Designing a helical binder for a Knr4/Smi1-like protein from Hirschia sp.

How does a helix grip a surface that is part grease and part charge? This site on a Knr4/Smi1-like domain-containing protein from Hirschia sp. sets aromatic and aliphatic side chains beside charged residues and glycine-rich loops. A binder must cover the nonpolar parts without leaving buried polar groups unpartnered. All structures and outcomes here are computed, not measured, with each effect coming from a comparison of predicted interfaces.

The target sequence: MSLSGDDARQAIRSTRKRLKDLGSEAARRLKPGHKIGGAKLAHTFPELSVPDDLYALWQETDGVDLEGDPALDALWLDGMNAFLSEEEAIDDYVMASRLQADEPEFGQYWPRGFVPVASPGEGSRLLVNCVKGSPTHGALYMLDHGVGLSRMTISLGQYFETILDWVDTNSLRINRDGVVELNLDASMKVAHTMNPGCDAWDDAMPPAHETRDWVGRREGNS

The starting design, a 94-residue minibinder that meets the target mainly through its third helix: GEEKREKVIELIEELIEEYEELLEQVEDSGPAAERLYEKIKYQLDYLEAVLEAIEEDDDFSEDELKFIYLQLIIMEYLGVKDFKKVIERIMGNE

The two are predicted to dock like this:
């Protein structure tokens, strides 16, 4: 289900409020957005078709505040990722572009035109498809080092609606340290139901030492 | 191939060394560093498991090796960079 930019803005605002009210340290640390959020990205990379949801994100928040040496997982708004400022996203996209030039096959994992919006701080990324004319323009993808590229939601706004359902179904809780924690099985079932056709929620990947099969899985998932 | 398998093994071994160095930097450095240690350790364990699997089985396909290689490139260029950035912040180095 696709959301308009206004709907996405409301989902982001609601998620921030709900998580902050529940005691999320990450939600407390979200920096205010800017009226012109998203414009620097669009100006810097005119070949991108920046979706309304991405403008909405940086207009509502400019990512998580890192001051005070927070624990890495205390930065994770969704229990998995810290949201980036627009400037951090641009810097990260520039780095990805250089890697794509140096390692042409890298584009299978981080396609050109996919803009990073969040990271756990461990090498993985959440990417928004900003490719003009793409069949999945505006979709949110997860790039995970042990899994590869998988689609999470049809839009960034839908992802924030998914987080809200995790709250509503008690699949998400916040511990006494303010860290967001997910009940893995429950959260994946909710996300799978909310995001039909998005393969990120089909199964948990076992560690490589337990099965060889997932090592080749992404190459056969087309 | 055998050439791609050797290239993958070499990169894994280089990454293991690099991740071990990251762990040494954060060992016994307080609560924030302890959680970072756990995240680095998890990825190091993954690298060691993949290395063991490839070394014990010479029947990995070219496509499997390509997939592993690209994942390792993510770890080298994104994972290591991300961890170094966090370590510098925690240790007071900018």
């Amino acid at each position: 289900m696709s959301l308009s930019g206004d709907d996405a803005r409301q989902a982001i605002r609601s998620t921030r409020k709900r998580l902050k009210d529940l005691g999320s340290e990450a939600a407390r640390r979200l920096k205010p957005g800017h009226k012109i959020g998203g414009a620097k990205l669009a100006h810097t990379f005119p070949e991108l078709s920046v979706p309304d949801d991405l403008y909405a994100l940086w207009q509502e928040t400019d990512g998580v505040d890192l001051e005070g040496d927070p624990a890495l997982d205390a930065l994770w708004l969704d229990g998995m990722n810290a949201f980036l400022s627009e400037e951090e996203a641009i810097d990260d996209y520039v780095m990805a572009s250089r890697l794509q030039a140096d390692e042409p096959e890298f584009g299978q994992y981080w396609p050109r035109g996919f803009v990073p919006v969040a990271s756990p701080g461990e090498g993985s990324r959440l990417l928004v498809n900003c490719v003009k004319g793409s069949p999945t323009h505006g979709a949110l993808y997860m790039l995970d080092h042990g899994v590869g590229l998988s689609r999470m939601t049809i839009s960034l706004g839908q992802y924030f609606e998914t987080i809200l359902d995790w709250v509503d179904t008690n699949s998400l809780r916040i511990n006494r340290d303010g860290v967001v924690e997910l009940n893995l099985d429950a959260s994946m079932k909710v996300a799978h139901t909310m995001n039909p056709g998005c393969d990120a929620w089909d199964d948990a990947m076992p560690p490589a030492h337990e099965t060889r099969d997932w090592v080749g899985r992404r190459e056969g998932n087309s | 191939g055998e050439e791609k398998r050797e290239k993958v093994i070499e990169l894994i071994e280089e990454l293991i060394e690099e991740y071990e160095e990251l762990l040494e930097q954060v060992e016994d450095s307080g609560p924030a560093a302890e959680r970072l240690y756990e995240k680095i350790k998890y990825q190091l364990d993954y690298l060691e498991a993949v290395l063991e699997a490839i070394e014990e089985d010479d029947d990995f396909s070219e496509d499997e090796l390509k997939f592993i290689y690209l994942q390792l490139i993510i770890m080298e260029y994104l994972g290591v960079k991300d961890f170094k950035k966090v370590i510098e912040r925690i240790m007071g180095n900018e």

Every substitution is in the binder, and each variant is built on, and compared with, the best design so far.

1. What does D82L do in the third helix? Predicted binding is sharply reduced. The aspartate forms a salt bridge with target R125 and a hydrogen bond to the backbone of G123. Leucine can make neither, and the binder no longer settles into a reliable position, which suggests that these polar bonds anchor it.

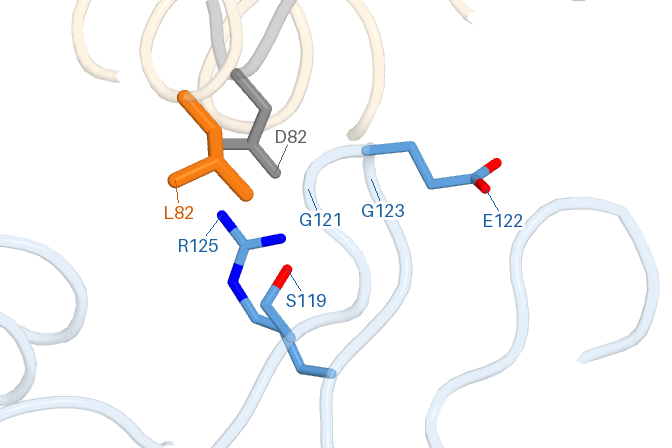
D82L beside target S119, G121, E122, G123 and R125, with the old side chain gray, the new one orange and target residues blue. Each close-up shows one of several predicted models, with close polar atoms joined by dashes; some don't hold up in repeat predictions, and the text doesn't count them.

2. How does a swap of isomers, I74L, fare? It ranks better and is carried forward. Both side chains lie against target F106, Y109, L143 and H145, so the contacts alone do not explain the gain. Leucine branches farther from the backbone and generally suits a helix better, which may help.

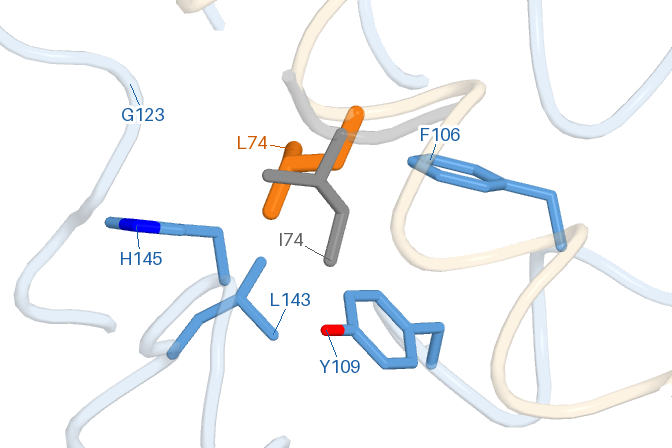
I74L among target F106, Y109, L143 and H145.

3. What happens one turn along, with L78F? Predicted affinity is higher, and the substitution stays. Leucine touches target M95, W110 and G123; phenylalanine keeps these and also reaches D92, A96, L99 and R125. The broad ring probably fills this largely nonpolar hollow more completely.

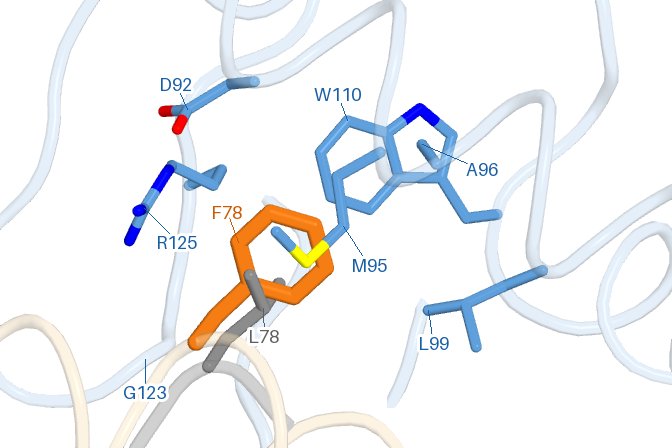
L78F with target D92, M95, A96, L99, W110 and R125.

4. What about D82Y? The variant ranks far worse. In the best design so far, the aspartate hydrogen-bonds to target S119 and the backbone of E122 and G123 while pairing with R125. With tyrosine, no dependable binding arrangement emerges. Like leucine, it is larger and uncharged, and its hydroxyl seems a poor replacement for a compact carboxylate.

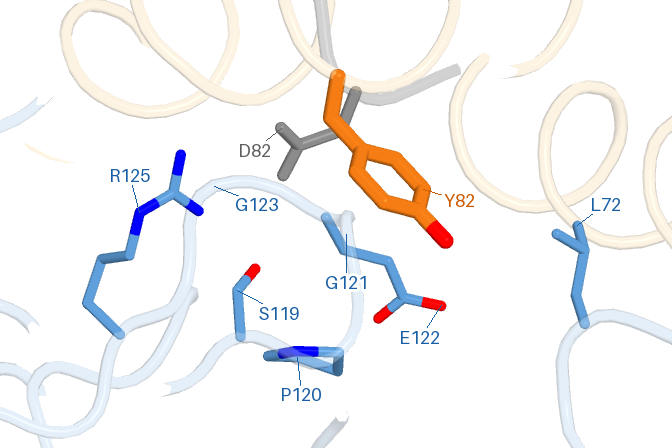
D82Y near target S119, G121, E122, G123 and R125.

5. Where does Y77A+F78M lead? Predicted binding is essentially unchanged, and the pair is not adopted. Alanine keeps the tyrosine's contact with target L99 but loses M95. Methionine covers much of the phenylalanine's hollow, missing L99 and R125. A long, flexible side chain may serve here too, although the two effects cannot be separated.

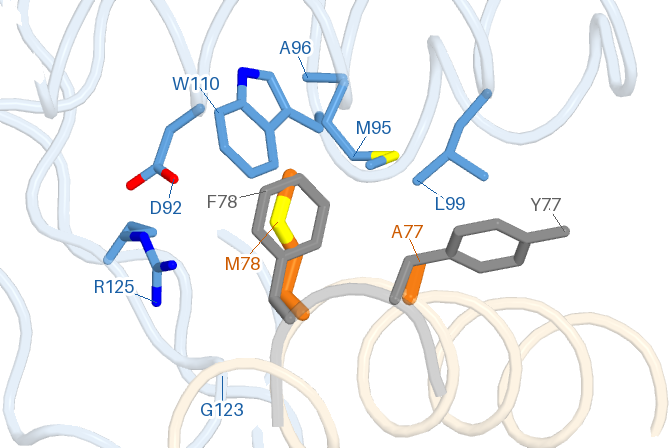
Y77A+F78M near target M95, A96, L99 and W110.

6. What follows from F83G? Predicted affinity is much lower. The phenylalanine rests on target E122, whereas glycine only grazes G121. That seems a small loss for so large an effect. Glycine may also loosen the helix right beside binder D82.

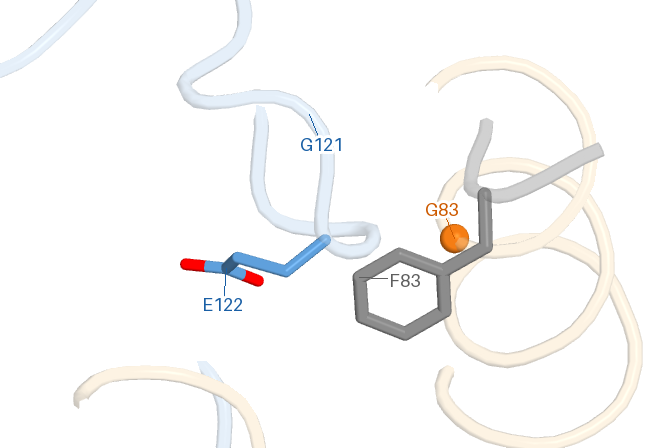
F83G beside target G121 and E122.

7. How does L74M compare? It ranks about level, so leucine stays. Both residues contact target Y109, W110, L143 and H145, and methionine gives up G123 while picking up F106. The pocket appears to accept either nonpolar shape.

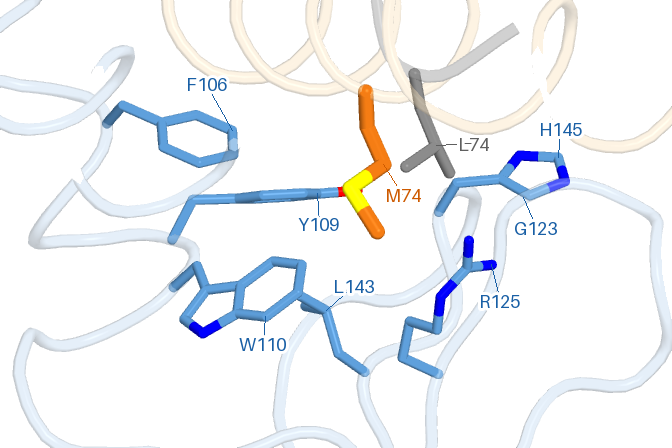
L74M among target F106, Y109, W110, L143 and H145.

8. What does Q71R+F78V bring? Predicted binding is reduced. Arginine preserves the glutamine's hydrogen bond to the backbone of target H145, but valine retains only M95 and G123 from the phenylalanine's surroundings. The binder shifts, and its L74 loses touch with target W110 and G123. An underfilled hollow is a plausible cause, though the arginine may share responsibility.

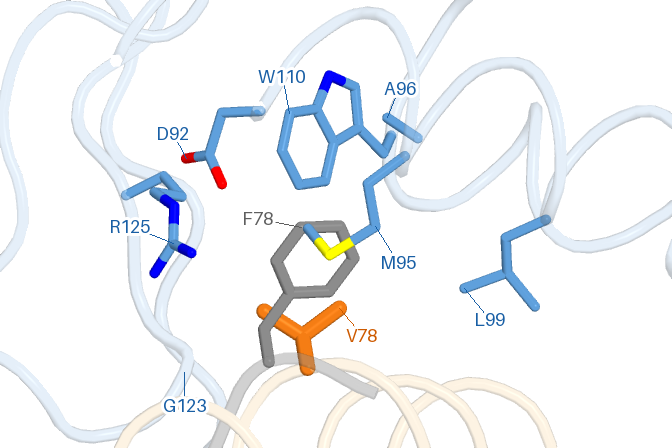
F78V with target M95, A96, L99, W110 and G123.

9. What comes of exchanging one positive residue for another, K81R? Predicted affinity hardly moves, and lysine is kept. Either side chain forms a salt bridge with target D92. Arginine also comes close to the like charge of target R125, which may offset the new salt bridges that binder D57 and D59 make with target R212.

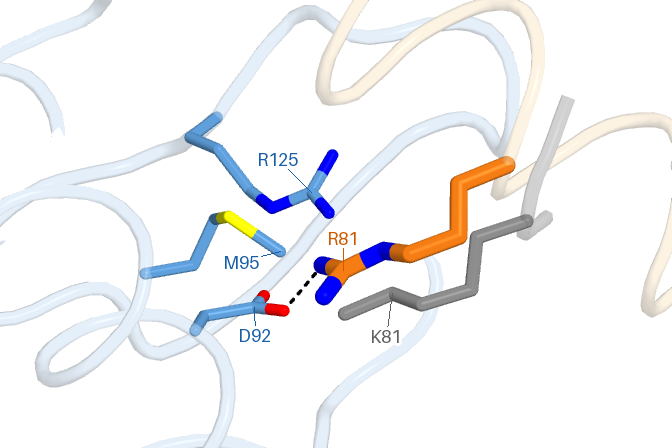
K81R near target D92, M95 and R125.

10. And G79Y, in the middle of the third helix? This one ranks much worse. Glycine just brushes target E122 and G123, while tyrosine presses on both and hydrogen-bonds to H145. Yet binder L74 and F78 lose contact with target G123, and binder Q43 loses its hydrogen bond to H145. The ring probably acts as a wedge, so its added contacts come at the expense of the surrounding fit.

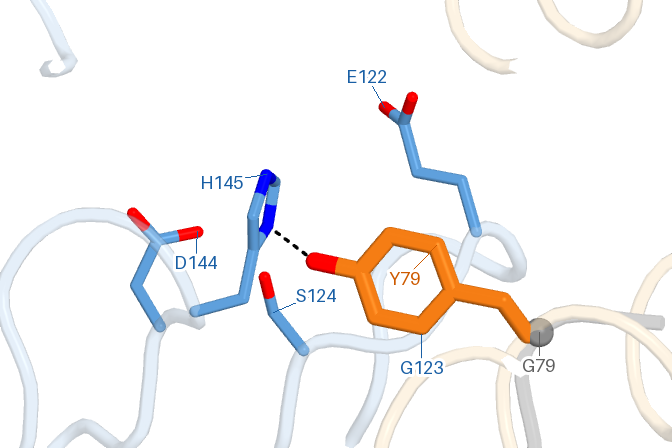
G79Y beside target E122, G123 and H145.

11. What is the effect of Q71D? Predicted binding is improved, making this the best design so far. The glutamine hydrogen-bonds to the backbone of target H145. Aspartate still lies against H145, but bonds instead to Y109 and the backbone of G146. Glutamine has those same partners in the starting design, so the shorter, charged side chain may simply hold that arrangement more firmly.

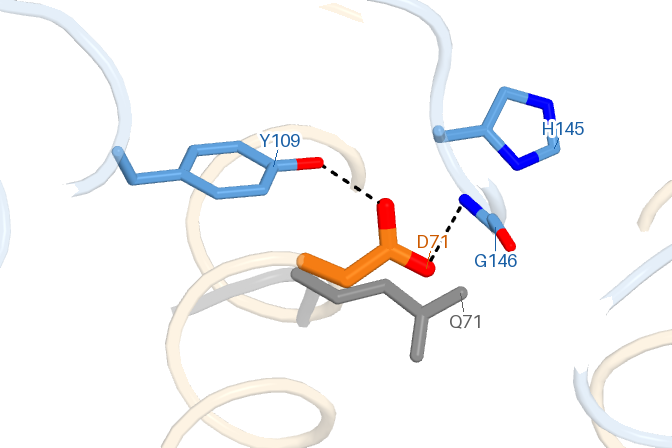
Q71D with target Y109, H145 and G146.

12. How does I73T+Y77F turn out? The ranking is much the same, and neither substitution is retained. Threonine touches target L99 and F106 as isoleucine does, and phenylalanine touches L99 as tyrosine does. Adding a hydroxyl at one position and removing one at the other seems to matter little to this packing.

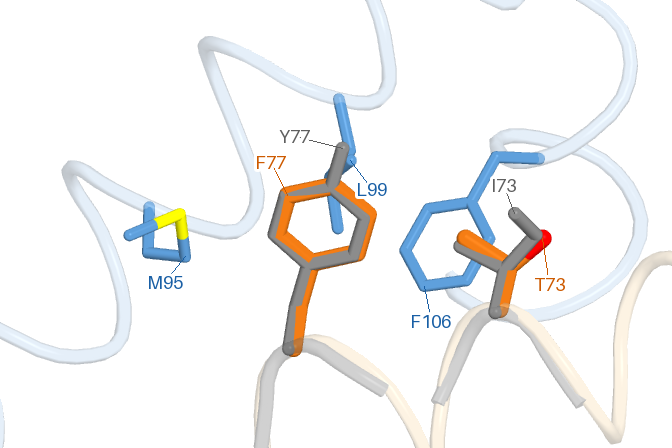
I73T+Y77F near target M95, L99 and F106.

13. What happens with Q43H+E64M, in the second and third helices? Predicted binding stays about where it was, and the pair is set aside. Histidine remains against target H145, but hydrogen-bonds to E122 where the glutamine bonds to H145. The glutamate only skims target W214 and V215, and methionine finds no lasting partner.

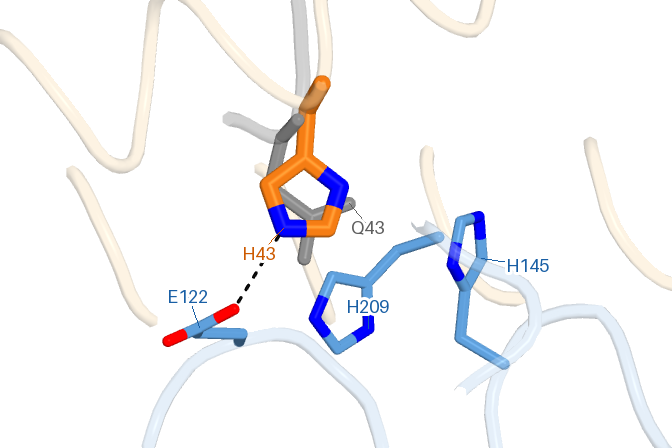
Q43H near target E122, H145 and H209.

14. What does Q43H do alone? Again predicted affinity is about the same, so glutamine remains. The hydrogen bond moves from target H145 to E122 as before, apparently an even trade. This also suggests that E64M has little effect in the preceding variant.

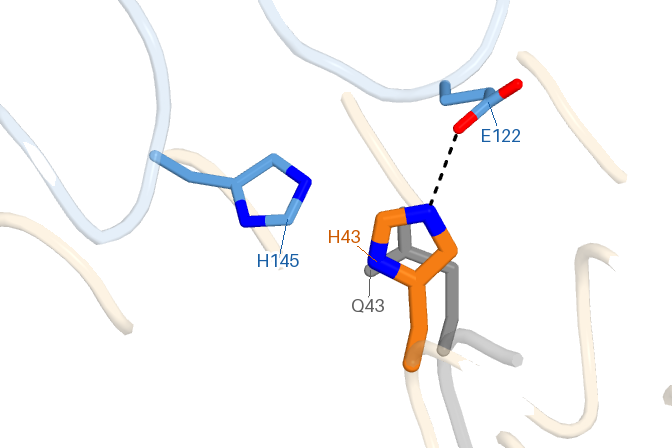
Q43H with target E122 and H145.

15. What of K4M+L70A, in the first and third helices? The variant ranks better and both substitutions are kept. Methionine replaces the lysine's salt bridge to target E105 with simple packing. Alanine keeps the leucine's contacts with target E105 and Y109 but gives up F106. Meanwhile binder Y69, I73 and L74 gain contacts with target E105, E103 and F106, respectively. A smaller residue at position 70 may let the helix sit closer, but neither substitution is tested alone.

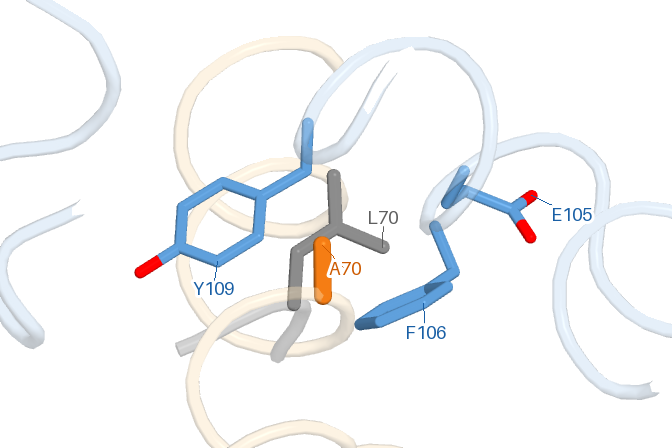
L70A near target E105, F106 and Y109.

The best design overall carries K4M+L70A+Q71D+L74+F78 as its distinguishing residues, reached through I74L, L78F, Q71D and K4M+L70A. It ranks far better than the start, and its interface is predicted with confidence.

Its sequence: GEEMREKVIELIEELIEEYEELLEQVEDSGPAAERLYEKIKYQLDYLEAVLEAIEEDDDFSEDELKFIYADLILMEYFGVKDFKKVIERIMGNE

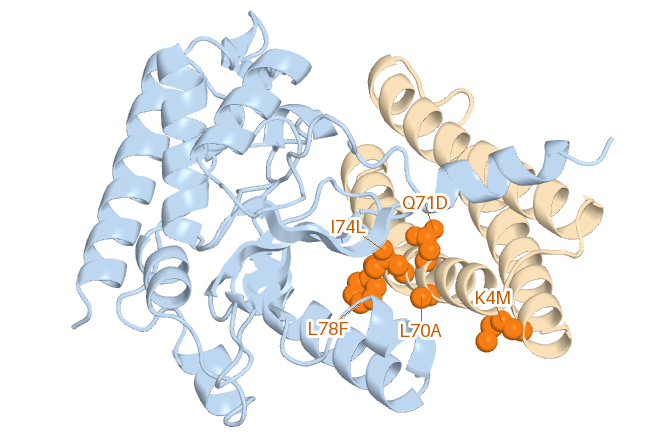
The final complex, with the target pale blue, the binder pale orange and side chains that differ from the start as orange spheres.

So what does this target want? The predictions favor a helix with a nonpolar center flanked by short acidic side chains. Binder position 74 suits leucine or methionine, against target F106, Y109 and L143. Position 78 suits a large nonpolar residue, with phenylalanine the best supported, beside target M95, L99 and W110. On either side, aspartate at 71 bonds to target Y109 and G146, and aspartate at 82 engages target R125 and the neighboring loop.

The predictions also favor keeping glycine at binder position 79 and phenylalanine at 83, and they support methionine at 4 and alanine at 70 as a pair. Positions 43, 64, 73, 77 and 81 tolerate the substitutions tried, some only tested in combination. What they argue against is replacing D82 with a bulky neutral residue, crowding position 79, stripping the side chain from 83, or combining arginine at 71 with valine at 78.